Editing a minibinder against a nuclear transport factor 2 family protein

A tyrosine stands out among the leucines and valines on one helical face of the target, a nuclear transport factor 2 family protein from Rhodospirillales. Arginines lie toward one end of this greasy patch and a loop phenylalanine toward the other. All structures here are computed, as is every verdict on whether an edit strengthens, weakens or maintains binding.

Target sequence: MNTEDRLAAARRYAAYFEALSPETLPDLDRYVTKEVHFRDPFNDFIGRPLMERAFRHMFDLLDDVRFEVHDLACSDRAAYLRWSMIYRRKQGSEQCIEGMSEILLADDGRVQMHIDHWDAAGQLYERLPVLGGLLRLVRRRLQVD

Starting binder sequence: GLSRREIRRAVARMRELSAELLKMGVYEGDAPERPDVVRVLREYVRVIAEVVSPEEMYRALEEGRKEPRELAEVLRRIFDELRQ

A model of the two together, with the target as the first chain:
Amino acid sequence: MNTEDRLAAARRYAAYFEALSPETLPDLDRYVTKEVHFRDPFNDFIGRPLMERAFRHMFDLLDDVRFEVHDLACSDRAAYLRWSMIYRRKQGSEQCIEGMSEILLADDGRVQMHIDHWDAAGQLYERLPVLGGLLRLVRRRLQVD
Amino acid sequence: GLSRREIRRAVARMRELSAELLKMGVYEGDAPERPDVVRVLREYVRVIAEVVSPEEMYRALEEGRKEPRELAEVLRRIFDELRQ
């Protein structure tokens, strides 16, 4: 796959993710291979059915989830997306996670690898009551002066 | 005192346990009474107790009581049991 085709496929995938909802999630088979490798801070698995289940679980846990893709770049091998995920807690305020995705495309333009890179500790873990403050306290002992 | 390697190991473990809690749906103190959640919280408290003083722990627990969340109460029970 050349760089132009990779960029076009990555743009289609980004548009799909910006439209992702419980209703569009079944369309995943048009965008990822059957044996897609998906990884994020919580998940590492192979298989489109597992990827669909992981995102459905996310929609069950969180309200008003949406993605905004802000930038896209391609190398000779991969595509990279910079995005925000915006959501609400069931009993809380709007939250935002900033991240990047590393995407490998199959020859047919479907995604065969999707790896999310984002700081779960700074954006989620340190927000847990009591535990977040303690994690931050202990982590600070490792900071460079 | 603890070495930097020991502290680094504790931070890594605390991050792993935080990820488990989030996957279980424990988010900003939601509903921590499920037995599977309590099991993870017990391990988390055990790791914390190795690297944080009781005074630091009780201070964090008191700060957590300012929010309408049950997590601080469950963690306090676990920590008190650990100290017995």

The binder is a helical bundle of 84 residues whose first helix runs past that tyrosine, the target's Y125. Edits always refer to binder positions, and each mutant is built on the best design so far and compared with it.

The first mutant is S18G+L22N+L61I. In the first helix, S18 rests against the target's Y125 and L22 against its L124, Y125 and L128, while the binder's L61 grazes target V130. The combination is predicted to be highly damaging, and no reliable complex emerges. Glycine tends to loosen a helix and asparagine is polar for such an oily spot, so either could contribute.

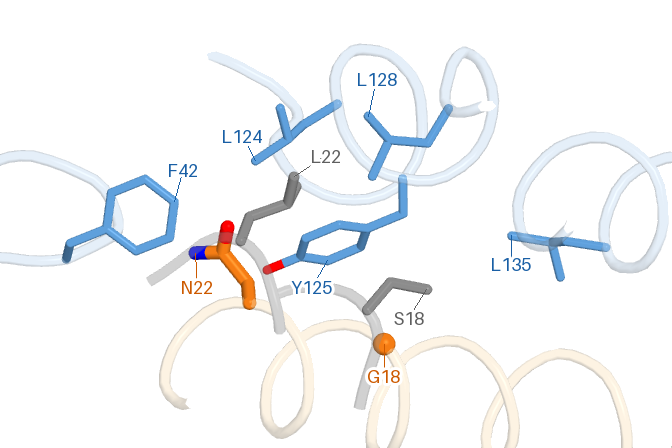
L22N and S18G near target L124, Y125 and L128, with old side chains gray, new ones orange and target residues blue. Here and below, any dashes link polar atoms that lie close in one sampled model; some don't hold up in repeat predictions, and the text doesn't count them.

S18L+L22V replaces the same serine beside target Y125 and the same leucine on target L124, Y125 and L128. It is predicted to be advantageous and becomes the best design so far. L18 reaches the target's Y125, L128, L131 and L135, and V22 meets its F42 and L128. The binder's Y27 and E28 also gain hydrogen bonds to the target backbone. Leucine probably fills a hydrophobic hollow that serine left open, though the two edits share the credit.

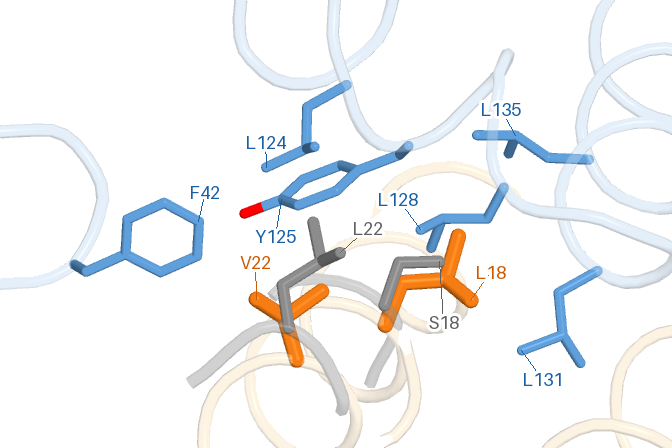
L22V and S18L among target F42, Y125, L128, L131 and L135.

Next comes I7V+L18F. I7 lies against target R141 and L142, and L18 sits between Y125 and the target's leucines. The pair is predicted to be very harmful, leaving no dependable pose. A rigid ring may not fit where leucine does, or the shorter valine may weaken the contact near the start of the helix.

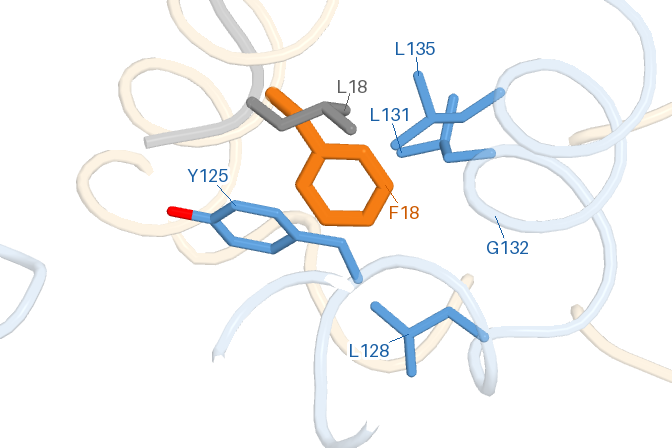
L18F beside target Y125, L128, L131 and L135.

In R8E+L18S+E62R, the old R8 touches target L142, L18 occupies its hollow, and the binder's E62 has no steady partner. This mutant is predicted to be damaging. E8 still touches L142 and R62 stays out of contact, but S18 retains only Y125, and the binder's Y27 shifts off target L61. The lost leucine packing is the likeliest cause, although the charge reversals may matter too.

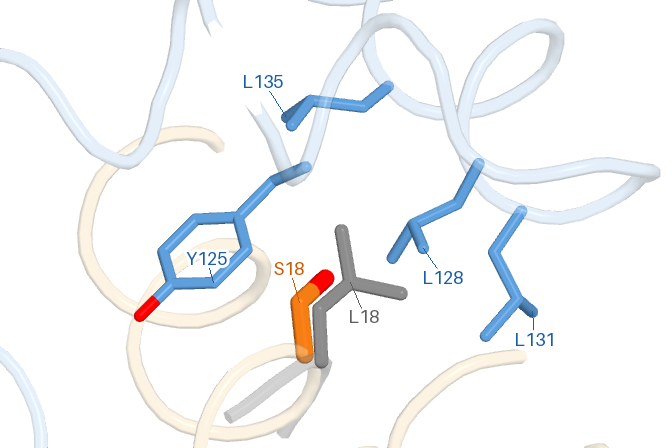
L18S facing target Y125, L128, L131 and L135.

L41W+V52Y alters the binder's L41, which brushes target L131, and V52, a loop residue resting on target L137. These edits are predicted to be severely harmful, and the binder cannot be placed with confidence. Both add large aromatic rings, which might crowd the interface or the binder's own core.

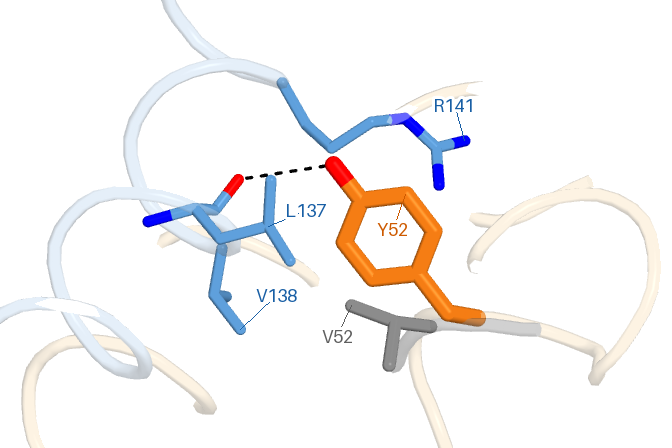
V52Y near target L137, V138 and R141.

M14F+A19F returns to the first helix, where M14 contacts target L135 and V138, and A19 contacts target F42 and Y125. The result is predicted to be strongly damaging, with no credible bound model. Phenylalanine may be too stiff to replace methionine or too wide to replace alanine, and this mutant cannot distinguish the two.

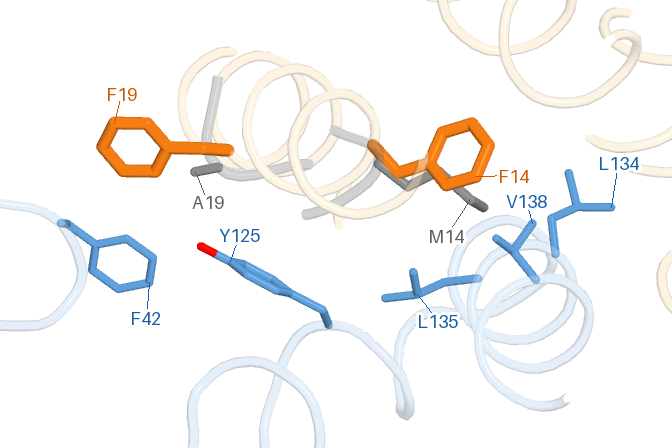
M14F and A19F with target F42, Y125, L135 and V138.

V22M+E56W changes V22, which leans on target F42 and L128, and E56, which forms a salt bridge with target R141. Together they are predicted to be very harmful. M22 keeps those neighbours and adds Y125, whereas W56 lies on target L137 without the salt bridge. The binder's E28 also lets go of target K90. Losing the charge pair is a plausible cause that extra hydrophobic contact fails to offset.

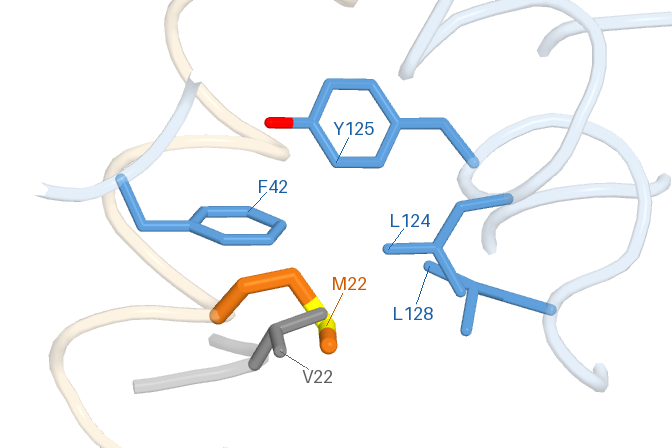
V22M beside target F42, L124, Y125 and L128.

In Y44V+E56W, the same glutamate is replaced along with Y44, which covers target L131 and L134 and hydrogen bonds to the L131 backbone. The mutant is predicted to be highly damaging and yields no trustworthy pose. Valine has neither tyrosine's reach nor its hydroxyl, and the salt bridge is again impossible, so two anchors are probably lost at once.

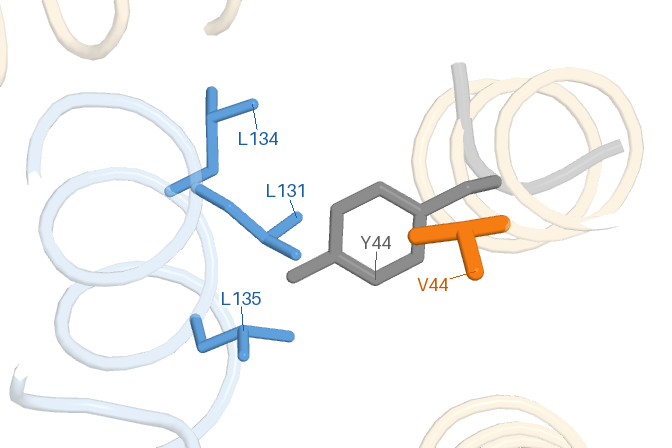
Y44V near target L131, L134 and L135.

R15E+A19R+Y27P follows. R15 lies across target A121, Y125 and L135, and in the starting model it is close to the like-charged target R139. A19 touches target F42 and Y125, while Y27 contacts target L61 and L62 and hydrogen bonds to the L61 backbone. The set is predicted to be helpful, and all three edits are carried forward. E15 forms a salt bridge with R139, R19 hydrogen bonds to the backbone of target P41 and F42, and P27 settles on target P129. Replacing a positive charge near R139 is an appealing explanation, but no edit is isolated.

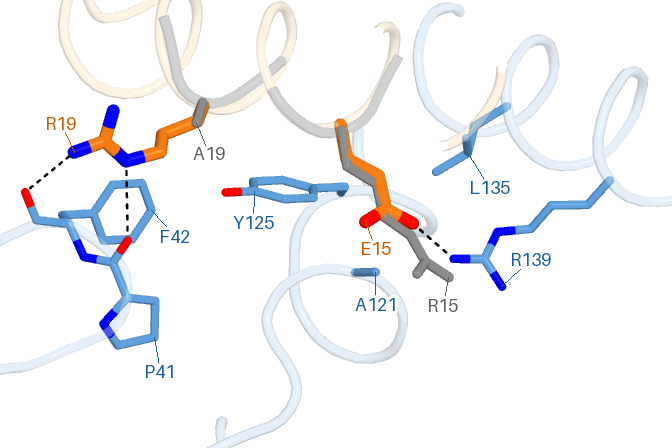
R15E and A19R with target P41, F42, Y125 and R139.

R19F+E28S+E56M removes three charges: R19 on the backbone of target P41 and F42, E28 against target K90, and E56 paired with target R141. It is predicted to be severely damaging. F19 touches F42 without hydrogen bonding, S28 has no steady contact, and M56 rests on target L137. The binder's E15 also parts from target R139. The loss of so much polar pairing probably outweighs the new greasy surface.

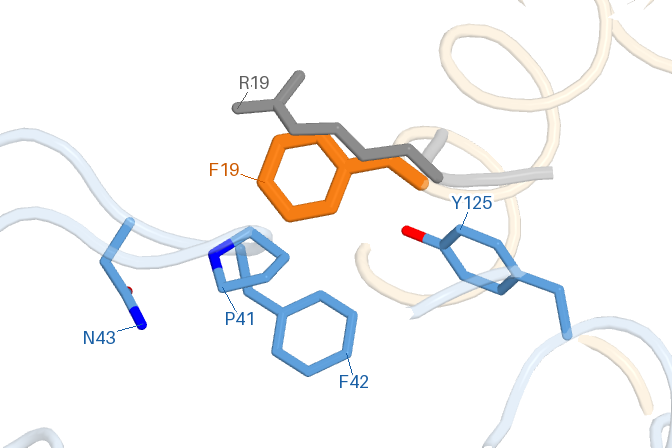
R19F beside target P41, F42 and Y125.

With R8D+V22Y, the edits fall on R8, against target L142, and V22, now nestled among target F42, L124, Y125 and L128. This pair is predicted to be very harmful. D8 still reaches L142, but Y22 keeps only F42 and L124, and the binder's R19 loses its hydrogen bond to F42. Tyrosine may be too large for the recess, and aspartate may also destabilize the helix.

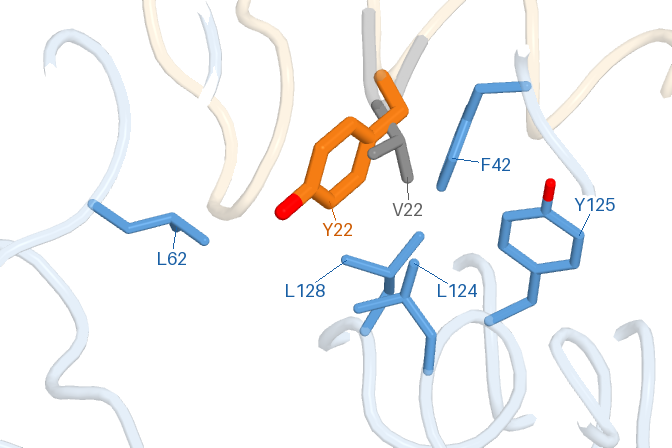
V22Y among target F42, L124, Y125 and L128.

R4E+E56P replaces R4, which touches target L142 and hydrogen bonds to its backbone, and E56, the partner of target R141. The change is predicted to be strongly damaging, with no convincing complex. Glutamate cannot donate arginine's hydrogen bond, while proline removes the salt bridge and may distort the third helix.

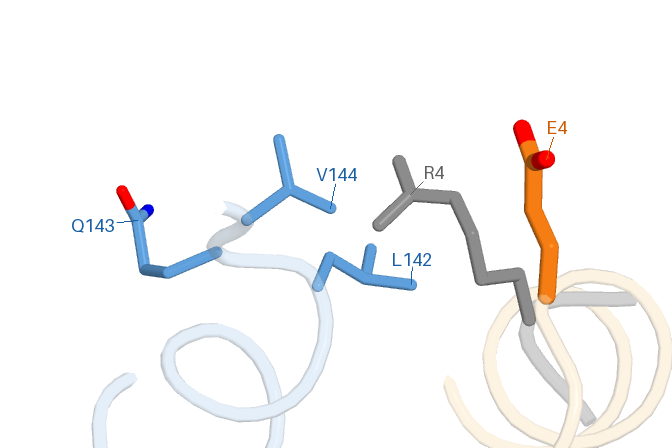
R4E near target L142, Q143 and V144, with the mutant laid onto the earlier design's pose.

In R19A+V26A+V38Q, the old R19 binds the backbone of target P41 and F42, V26 skims target L131, and V38 has no steady contact. The mutant is predicted to be tolerated, and the best design so far stays in place. A19 touches target F42 and Y125, A26 and Q38 have no steady partners, and the binder's K23 picks up a hydrogen bond to the F42 backbone. R19 thus seems dispensable, perhaps because lysine stands in for it.

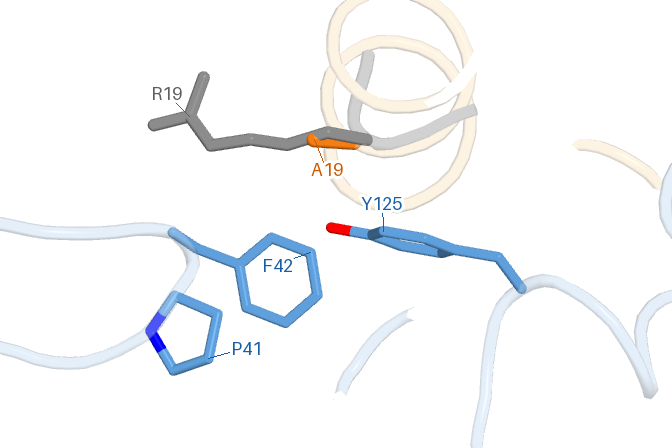
R19A beside target P41, F42 and Y125.

R4E+R19S exchanges two arginines that hydrogen bond to the target backbone, R4 at L142 and R19 at P41 and F42. It is predicted to be harmless, but brings no gain and is not kept. E4 only grazes L142, S19 rests on F42, and the binder's K23 again bonds to that backbone. Since R4E is accommodated here, E56P is the likelier cause of the earlier R4E+E56P result.

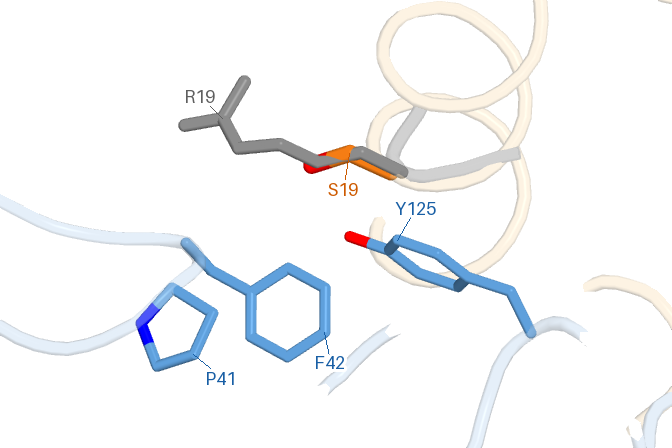
R19S beside target P41, F42 and Y125.

E15W+A60V changes E15, which touches target Y125 and pairs with target R139, and A60, which is barely in reach of target L134 and L137. The pair is predicted to be advantageous and becomes the best design so far. W15 gives up the salt bridge and spreads over the target's A121, Y125 and L135, while V60 meets its G133 and L134. Added hydrophobic burial probably explains the gain, though either edit could supply it. Both W15 and E15 avoid placing a positive charge beside R139.

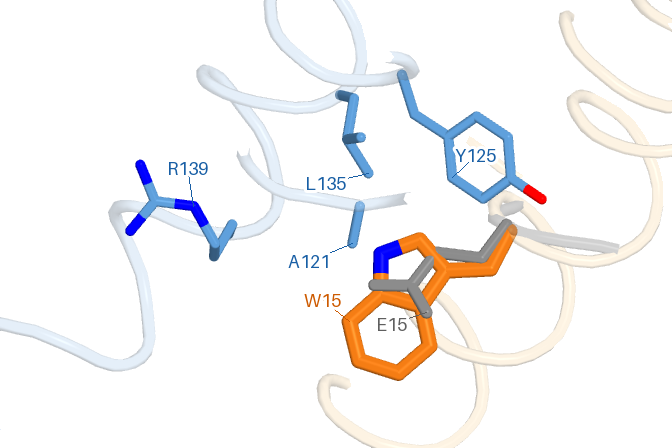
E15W with target A121, Y125, L135 and R139.

V11W+Y44F+M57I alters V11 on target V138 and R139, Y44 on target L131 and L134, and M57, which brushes target L134 and L137. The combination is predicted to be highly harmful. W11 extends to target L135 and L142, I57 stays marginal, and F44 keeps its packing but loses the hydrogen bond to the L131 backbone. The missing hydroxyl or strain from tryptophan could be responsible, but the contacts alone do not explain so large a drop.

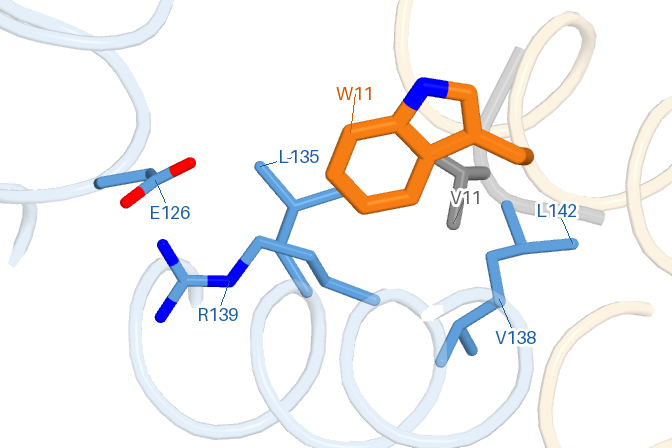
V11W near target L135, V138, R139 and L142.

The best design overall is the one reached with E15W+A60V. It differs from the start by R15W+S18L+A19R+L22V+Y27P+A60V and is predicted to bind far better, with a confidently modelled interface.

Final binder sequence: GLSRREIRRAVARMWELLRELVKMGVPEGDAPERPDVVRVLREYVRVIAEVVSPEEMYRVLEEGRKEPRELAEVLRRIFDELRQ

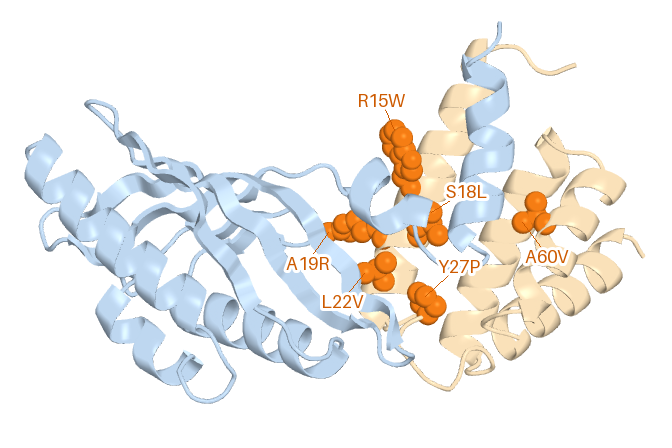
The final complex, with the target pale blue, the binder pale orange and side chains that differ from the start as orange spheres.

For this target, the predictions favor a hydrophobic helix face fitted closely around Y125 and its neighbouring leucines. On the binder, that means leucine at 18, a compact valine at 22 and tryptophan at 15, supported by V11 and M14 over target V138 and by V60 against target L134. They also favor keeping two polar anchors, binder Y44 on the target's L131 backbone and binder E56 opposite its R141. Every mutant that replaces either fares much worse, although always in company with other edits.

Binder positions 4 and 19 look more forgiving, with glutamate tolerated at 4 and alanine or serine at 19. The predictions argue against a small polar residue at 18 and, more tentatively, against a positive charge at 15. Bulk is not favored everywhere: aromatic replacements at 11, 14, 18, 19 and 22 appear only in mutants predicted to be strongly damaging.